# Swapping antibody residues against a SnoaL-like protein

Our target is a SnoaL-like domain-containing protein from Acinetobacter gerneri.

Target sequence: MKQFDLKQRAIEFLGLITQGEIQQAYADYAAENMIHHNAYFKGDRESLKNGMLANDQLFPHKIYDVKHVYQDQETVIVHAHLRFEIDDIGMNVIHICRFEQAKIVELWDIGQTIPTEKLNENGVF

Starting antibody Fv, numbered sequentially along each chain: VH: EVQLQQSGTVLARPGASVKMSCEASGYDFDFLAIHWVKQRPGQGLEWIGAIIAPIDLTSYIQKFKGKAKLTAVTSTTSVYMELSSLTNEDSAVYYCTLFDGTSNNDYWGQGTLVTVSA VL: EIVLTQSPVTLSVTPGDSVSLSCRASRDVRNYLHWFQQTSHESPRLLIKYASESVSGIPSRFSGSGSGTDFTLSINSVETEDFGMYFCQQRFYGAKTFGGGTKLEIK

Nobody has measured binding here; every structure and effect we discuss is a computed prediction.

## Trial 1: Light-chain F to T at position 92 and Y to F at position 93

We begin with a pair of swaps, and predicted affinity falls. In the parent, our best design so far, light-chain F92 rests against target H61, and light-chain Y93 grazes target P60. The variant cannot be placed reliably, so lost aromatic packing is only a possible explanation. We keep the parent unless a trial improves on it.

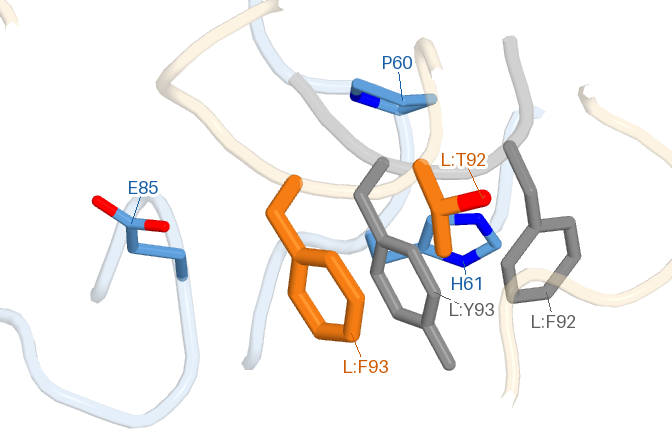
Light-chain F to T at position 92 and Y to F at position 93, old side chains gray and new orange, with target P60, H61 and E85 in blue. Here and below, any dashes link polar atoms that lie close in one sampled model; the text goes by what most predictions agree on, which may be fewer bonds.

## Trial 2: Light-chain A to E at position 95

Adding this negative charge is predicted to be neutral. Neither residue holds a steady contact with the target. Elsewhere, heavy-chain H35 and F99 engage target Q57 while heavy-chain A33 leaves target L58, with no net benefit.

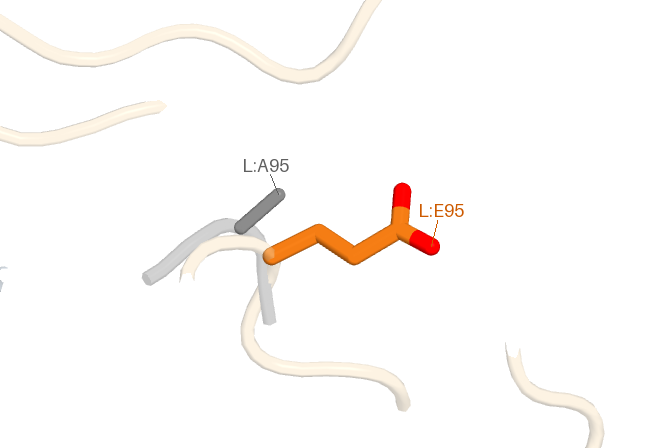
Light-chain A to E at position 95, with no target residue near enough to draw.

## Trial 3: Heavy-chain A to P at position 50, light-chain R to K at position 91

Together, these swaps are predicted to be deleterious. In the parent, heavy-chain A50 brushes target L58, and light-chain R91 brushes target P60. The new complex is too uncertain to interpret, so we cannot single out either swap.

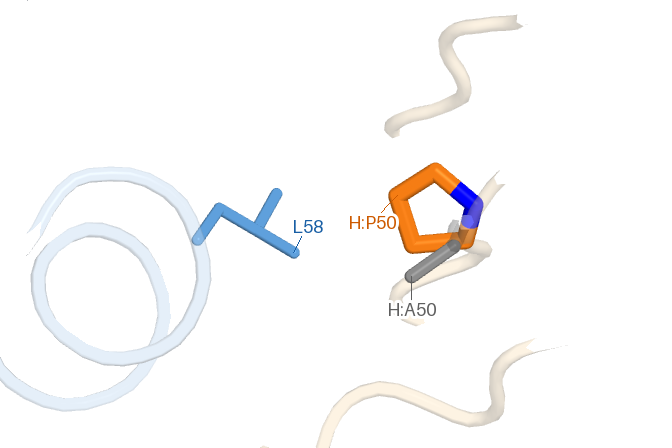
Heavy-chain A to P at position 50, beside target L58.

## Trial 4: Heavy-chain S to D at position 59, light-chain Y to V at position 93

Predicted affinity falls with this pair. Heavy-chain S59 normally sits against target F59, with light-chain Y93 at the edge of target P60. A carboxylate may be a poor neighbor for that phenyl ring, but with two swaps and no trustworthy placement, this is conjecture.

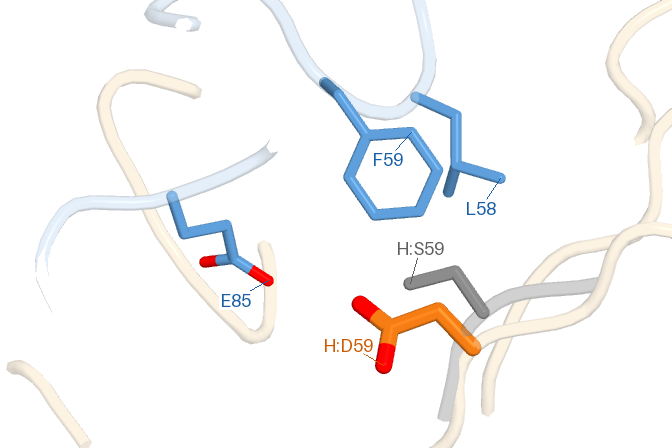
Heavy-chain S to D at position 59, near target L58, F59 and E85.

## Trial 5: Heavy-chain F to Y at position 31, light-chain Y to K at position 32

Predicted affinity rises sharply, and this becomes the parent. In CDR-H1, the old phenylalanine contacts target F41, N50 and G51; the tyrosine keeps F41 and G51. Light-chain position 32 has no stable contact either way.

Heavy-chain H35 gains a hydrogen bond to target Q57, heavy-chain F99 settles against that glutamine, and heavy-chain A33 releases target L58. But we saw those same shifts in neutral trial 2, so the contacts don't explain a gain this large.

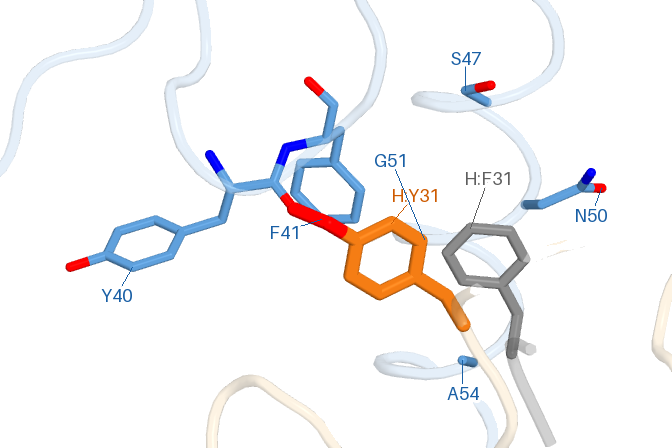
Heavy-chain F to Y at position 31, near target F41, N50 and G51.

## Trial 6: Heavy-chain T to Q at position 102, light-chain G to N at position 94

These two amides are predicted to be harmful in combination. Heavy-chain position 102 trades packing against target L53 for a hydrogen bond to target N50. Light-chain position 94, formerly just skimming target Q57, L58 and P60, now meets target F59 and hydrogen-bonds to the target F84 backbone. Heavy-chain D30 also reaches target K42. Perhaps the new bonds fail to repay the cost of stripping water from polar groups.

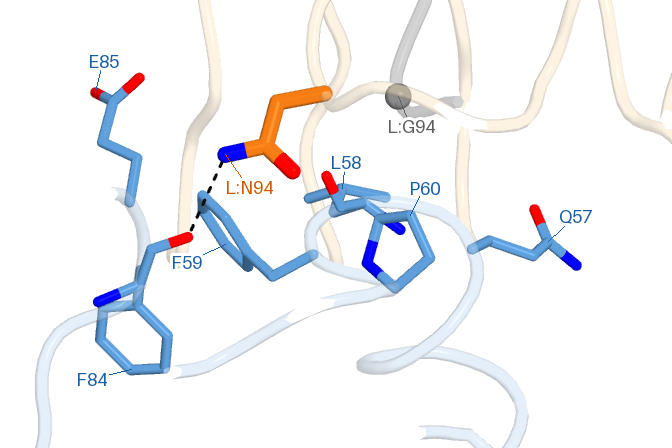
Light-chain G to N at position 94, near target F59, P60 and F84.

## Trial 7: Heavy-chain Y to F at position 31 and I to H at position 52

Here predicted affinity falls. Heavy-chain F31 only grazes target N50, G51 and A54, whereas the tyrosine leans on target F41 and G51. Heavy-chain position 52 shifts from target A54, N55 and L58 to F41, G51 and A54. Losing an aliphatic partner for target L58 may matter, although heavy-chain L57 picks up that contact.

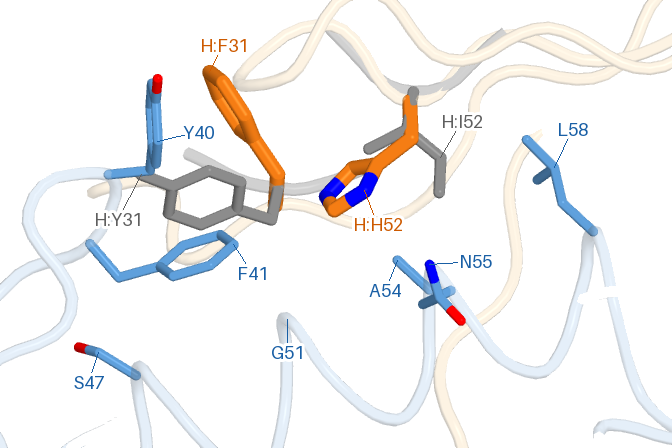
Heavy-chain I to H at position 52 and Y to F at position 31, near target F41, G51, A54 and L58.

## Trial 8: Light-chain G to S at position 94

This small swap is predicted to be strongly deleterious. Glycine lightly touches target Q57, L58 and P60; serine is just as loosely associated with target L58, F59, P60 and E85. Such faint contacts don't account for the drop.

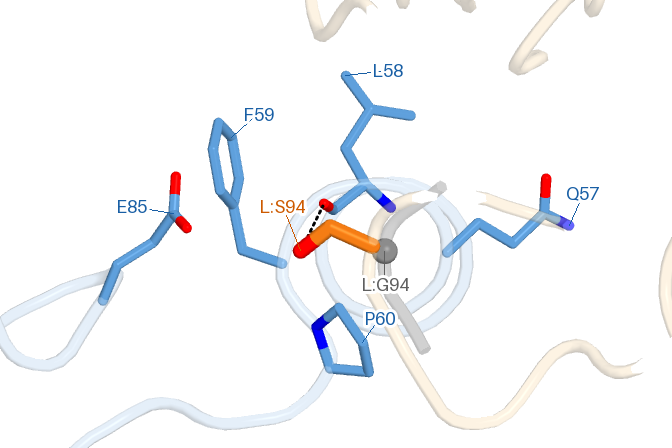
Light-chain G to S at position 94, near target Q57, L58, F59, P60 and E85.

## Trial 9: Heavy-chain I to K at position 55

Lysine is predicted to be harmless, though no improvement. Both side chains lie against target Y40. Plausibly, lysine's hydrocarbon stem stands in for isoleucine while its charge stays in water.

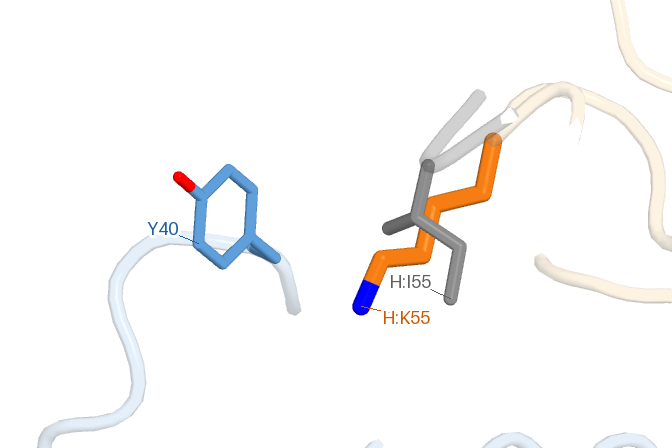
Heavy-chain I to K at position 55, beside target Y40.

## Trial 10: Heavy-chain T to V at position 58

Predicted affinity holds steady with valine. These similarly shaped residues both make only glancing contact with target L58 and F59, suggesting that the hydroxyl contributes little.

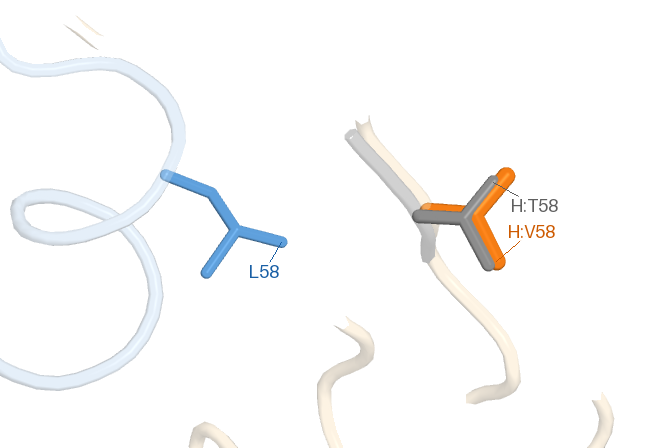
Heavy-chain T to V at position 58, beside target L58.

## Trial 11: Heavy-chain Y to A at position 31, light-chain F to L at position 92

Removing both rings is predicted to be harmful. The alanine keeps target F41 and exchanges target G51 for N50. Light-chain F92 has both packing and a backbone hydrogen bond with target H61; leucine loses both and merely brushes target P60. Like trial 1, this hints that the phenylalanine matters, without isolating it.

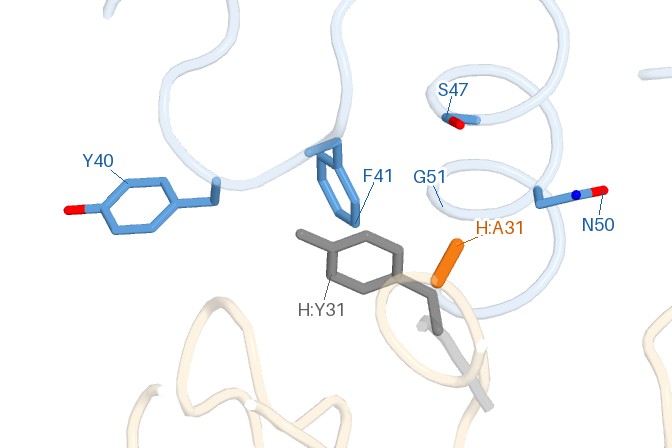
Heavy-chain Y to A at position 31, near target F41, N50 and G51.

## Trial 12: Heavy-chain G to V at position 101

Valine is predicted to be beneficial, and we carry it forward. This CDR-H3 glycine scarcely reaches target L53 and Q57, whereas valine nestles against N50, L53 and A54 on a target helix. It probably fills vacant space with nonpolar surface. A new salt bridge between heavy-chain D28 and target K42 may contribute too.

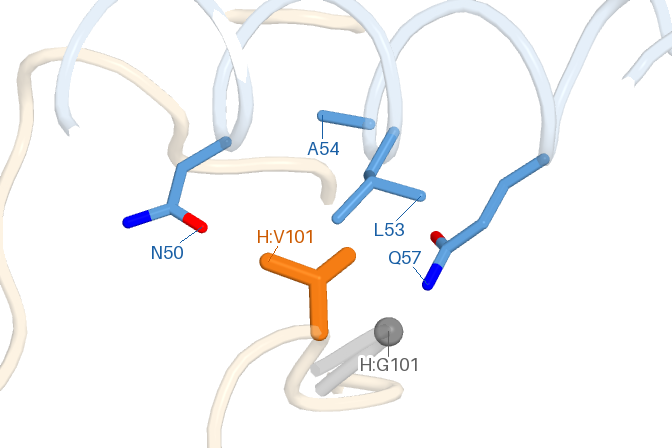
Heavy-chain G to V at position 101, near target N50, L53, A54 and Q57.

## Trial 13: Heavy-chain I to L at position 52 and F to W at position 99

This pair is predicted to be helpful, and both swaps join the parent. In CDR-H2, leucine keeps isoleucine's contacts with target N55 and L58 and adds target A54. Tryptophan, like phenylalanine, lies against target Q57 and makes a backbone hydrogen bond to it. Heavy-chain L57 also closes onto target L58. The fit around the helix may be snugger, but we can't divide the credit.

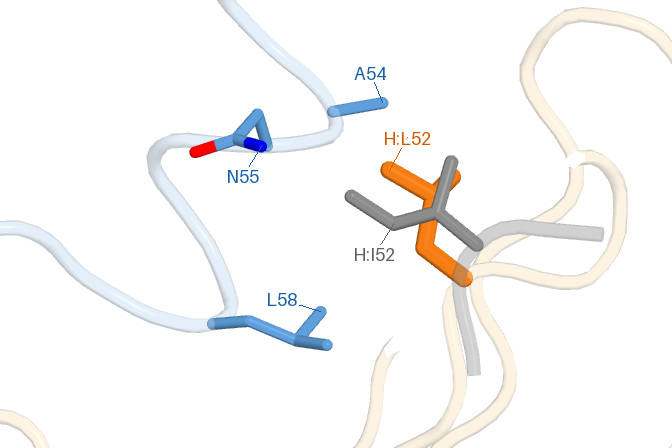
Heavy-chain I to L at position 52, near target A54, N55 and L58.

## Trial 14: Light-chain G to S at position 94

On the current parent, serine is predicted to be neutral, so glycine stays. Glycine now skims only target P60, while serine makes the same faint contacts as in trial 8, with target L58, F59, P60 and E85. The swap's cost apparently depends on the rest of the antibody.

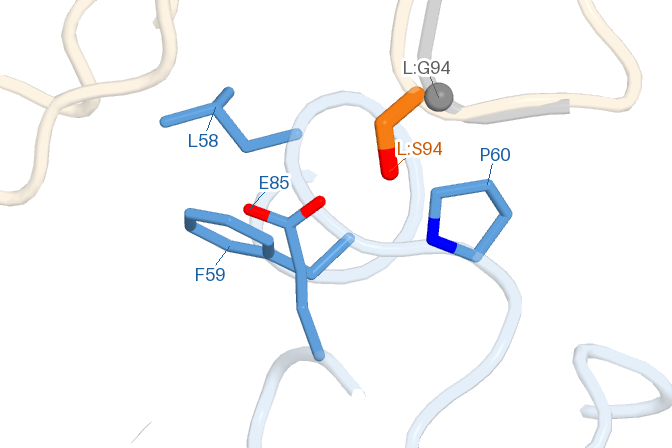
Light-chain G to S at position 94, near target L58, F59, P60 and E85.

## Trial 15: Heavy-chain V to I at position 101

With one extra carbon, predicted affinity falls. Both residues meet target N50, L53 and A54, and heavy-chain Y31 even gains target G51, so no lost contact explains it. We might infer a preferred size, with glycine too small and isoleucine too bulky.

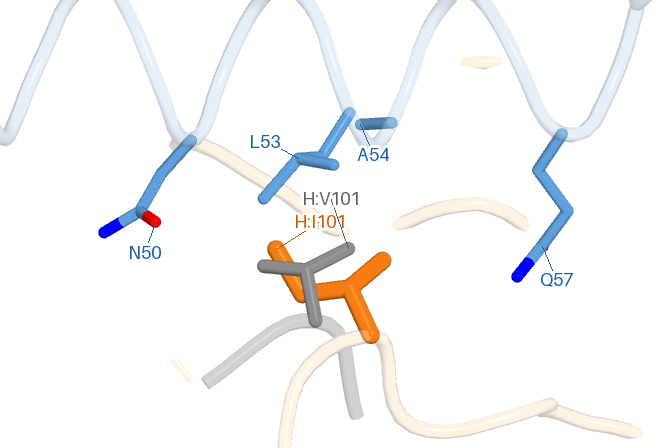
Heavy-chain V to I at position 101, near target N50, L53, A54 and Q57.

## Trial 16: Heavy-chain Y to N at position 31 and S to D at position 59

The combination is predicted to be deleterious. Asparagine preserves tyrosine's contact with target N50. Aspartate keeps target F59, loses target L58 and sits near the negative charge of target E85. Heavy-chain L52 and L57 also let go of target L58, while heavy-chain D30 gains target K42 and heavy-chain P54 and I55 gain target F41. Charge repulsion would fit both this result and trial 4, though neither tests aspartate alone.

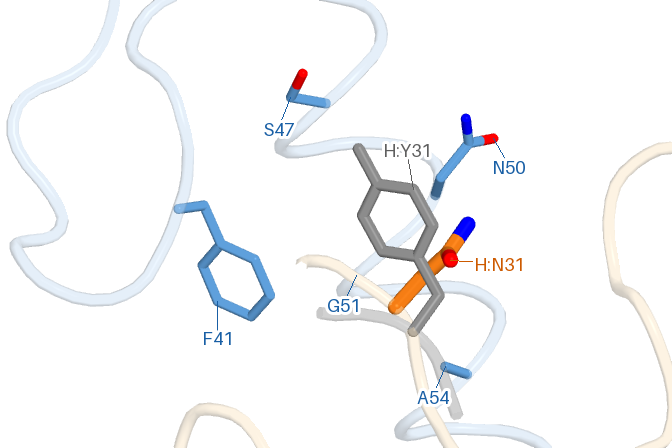
Heavy-chain Y to N at position 31, near target F41, N50 and G51.

## Trial 17: Heavy-chain Y to F at position 31

Removing the hydroxyl leaves predicted affinity about the same, and we keep the parent. Tyrosine contacts target N50; phenylalanine adds target F41, S47 and G51 to no advantage. So the hydroxyl seems dispensable here, which cautions against crediting it for trial 5.

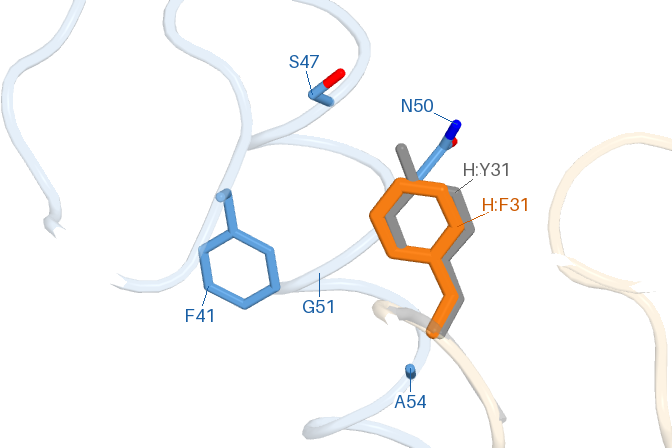
Heavy-chain Y to F at position 31, near target F41, S47, N50 and G51.

## The swaps we keep, and what this target wants

The best design comes from trial 13, with a confidently modelled interface and predicted affinity far above the start. Its heavy-chain swaps are F to Y at position 31, I to L at position 52, F to W at position 99 and G to V at position 101. It also carries light-chain Y to K at position 32.

Final sequence: VH: EVQLQQSGTVLARPGASVKMSCEASGYDFDYLAIHWVKQRPGQGLEWIGAILAPIDLTSYIQKFKGKAKLTAVTSTTSVYMELSSLTNEDSAVYYCTLWDVTSNNDYWGQGTLVTVSA VL: EIVLTQSPVTLSVTPGDSVSLSCRASRDVRNKLHWFQQTSHESPRLLIKYASESVSGIPSRFSGSGSGTDFTLSINSVETEDFGMYFCQQRFYGAKTFGGGTKLEIK

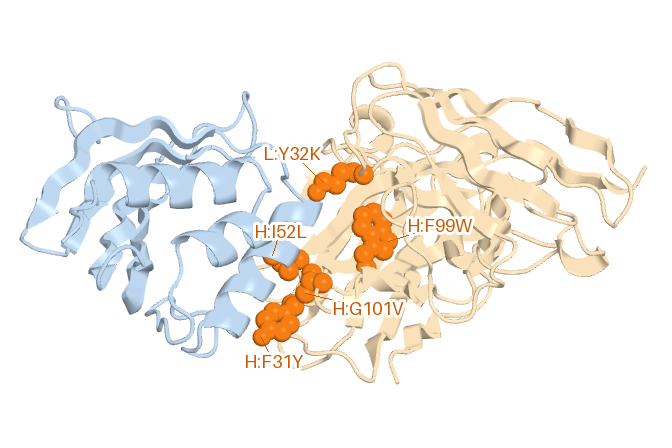
The final complex, with the target pale blue, the antibody pale orange and the changed side chains as orange spheres.

So what do the predictions favor? First, well-sized nonpolar side chains along the target helix. Valine at heavy-chain position 101, facing target N50, L53 and A54, is the clearest case. Heavy-chain A50, L52, L57 and S59 surround target L58, with heavy-chain L57 extending to target F59 and F84. Either tyrosine or phenylalanine serves at heavy-chain position 31, and heavy-chain position 55 accepts isoleucine or lysine against target Y40.

Second, the favored models hold target Q57 from several sides. Heavy-chain H35 hydrogen-bonds to it, heavy-chain W99 supplies aromatic packing and a backbone hydrogen bond, and light-chain K96 bonds to its backbone. Nearby, aromatic light-chain F92 holds target H61.

Finally, the predictions discourage isoleucine at heavy-chain position 101 and offer no reward for replacing light-chain G94. On the weaker evidence of paired swaps, they also disfavor histidine at heavy-chain position 52, losing the ring of light-chain F92, and a negative charge at heavy-chain position 59, beside target E85.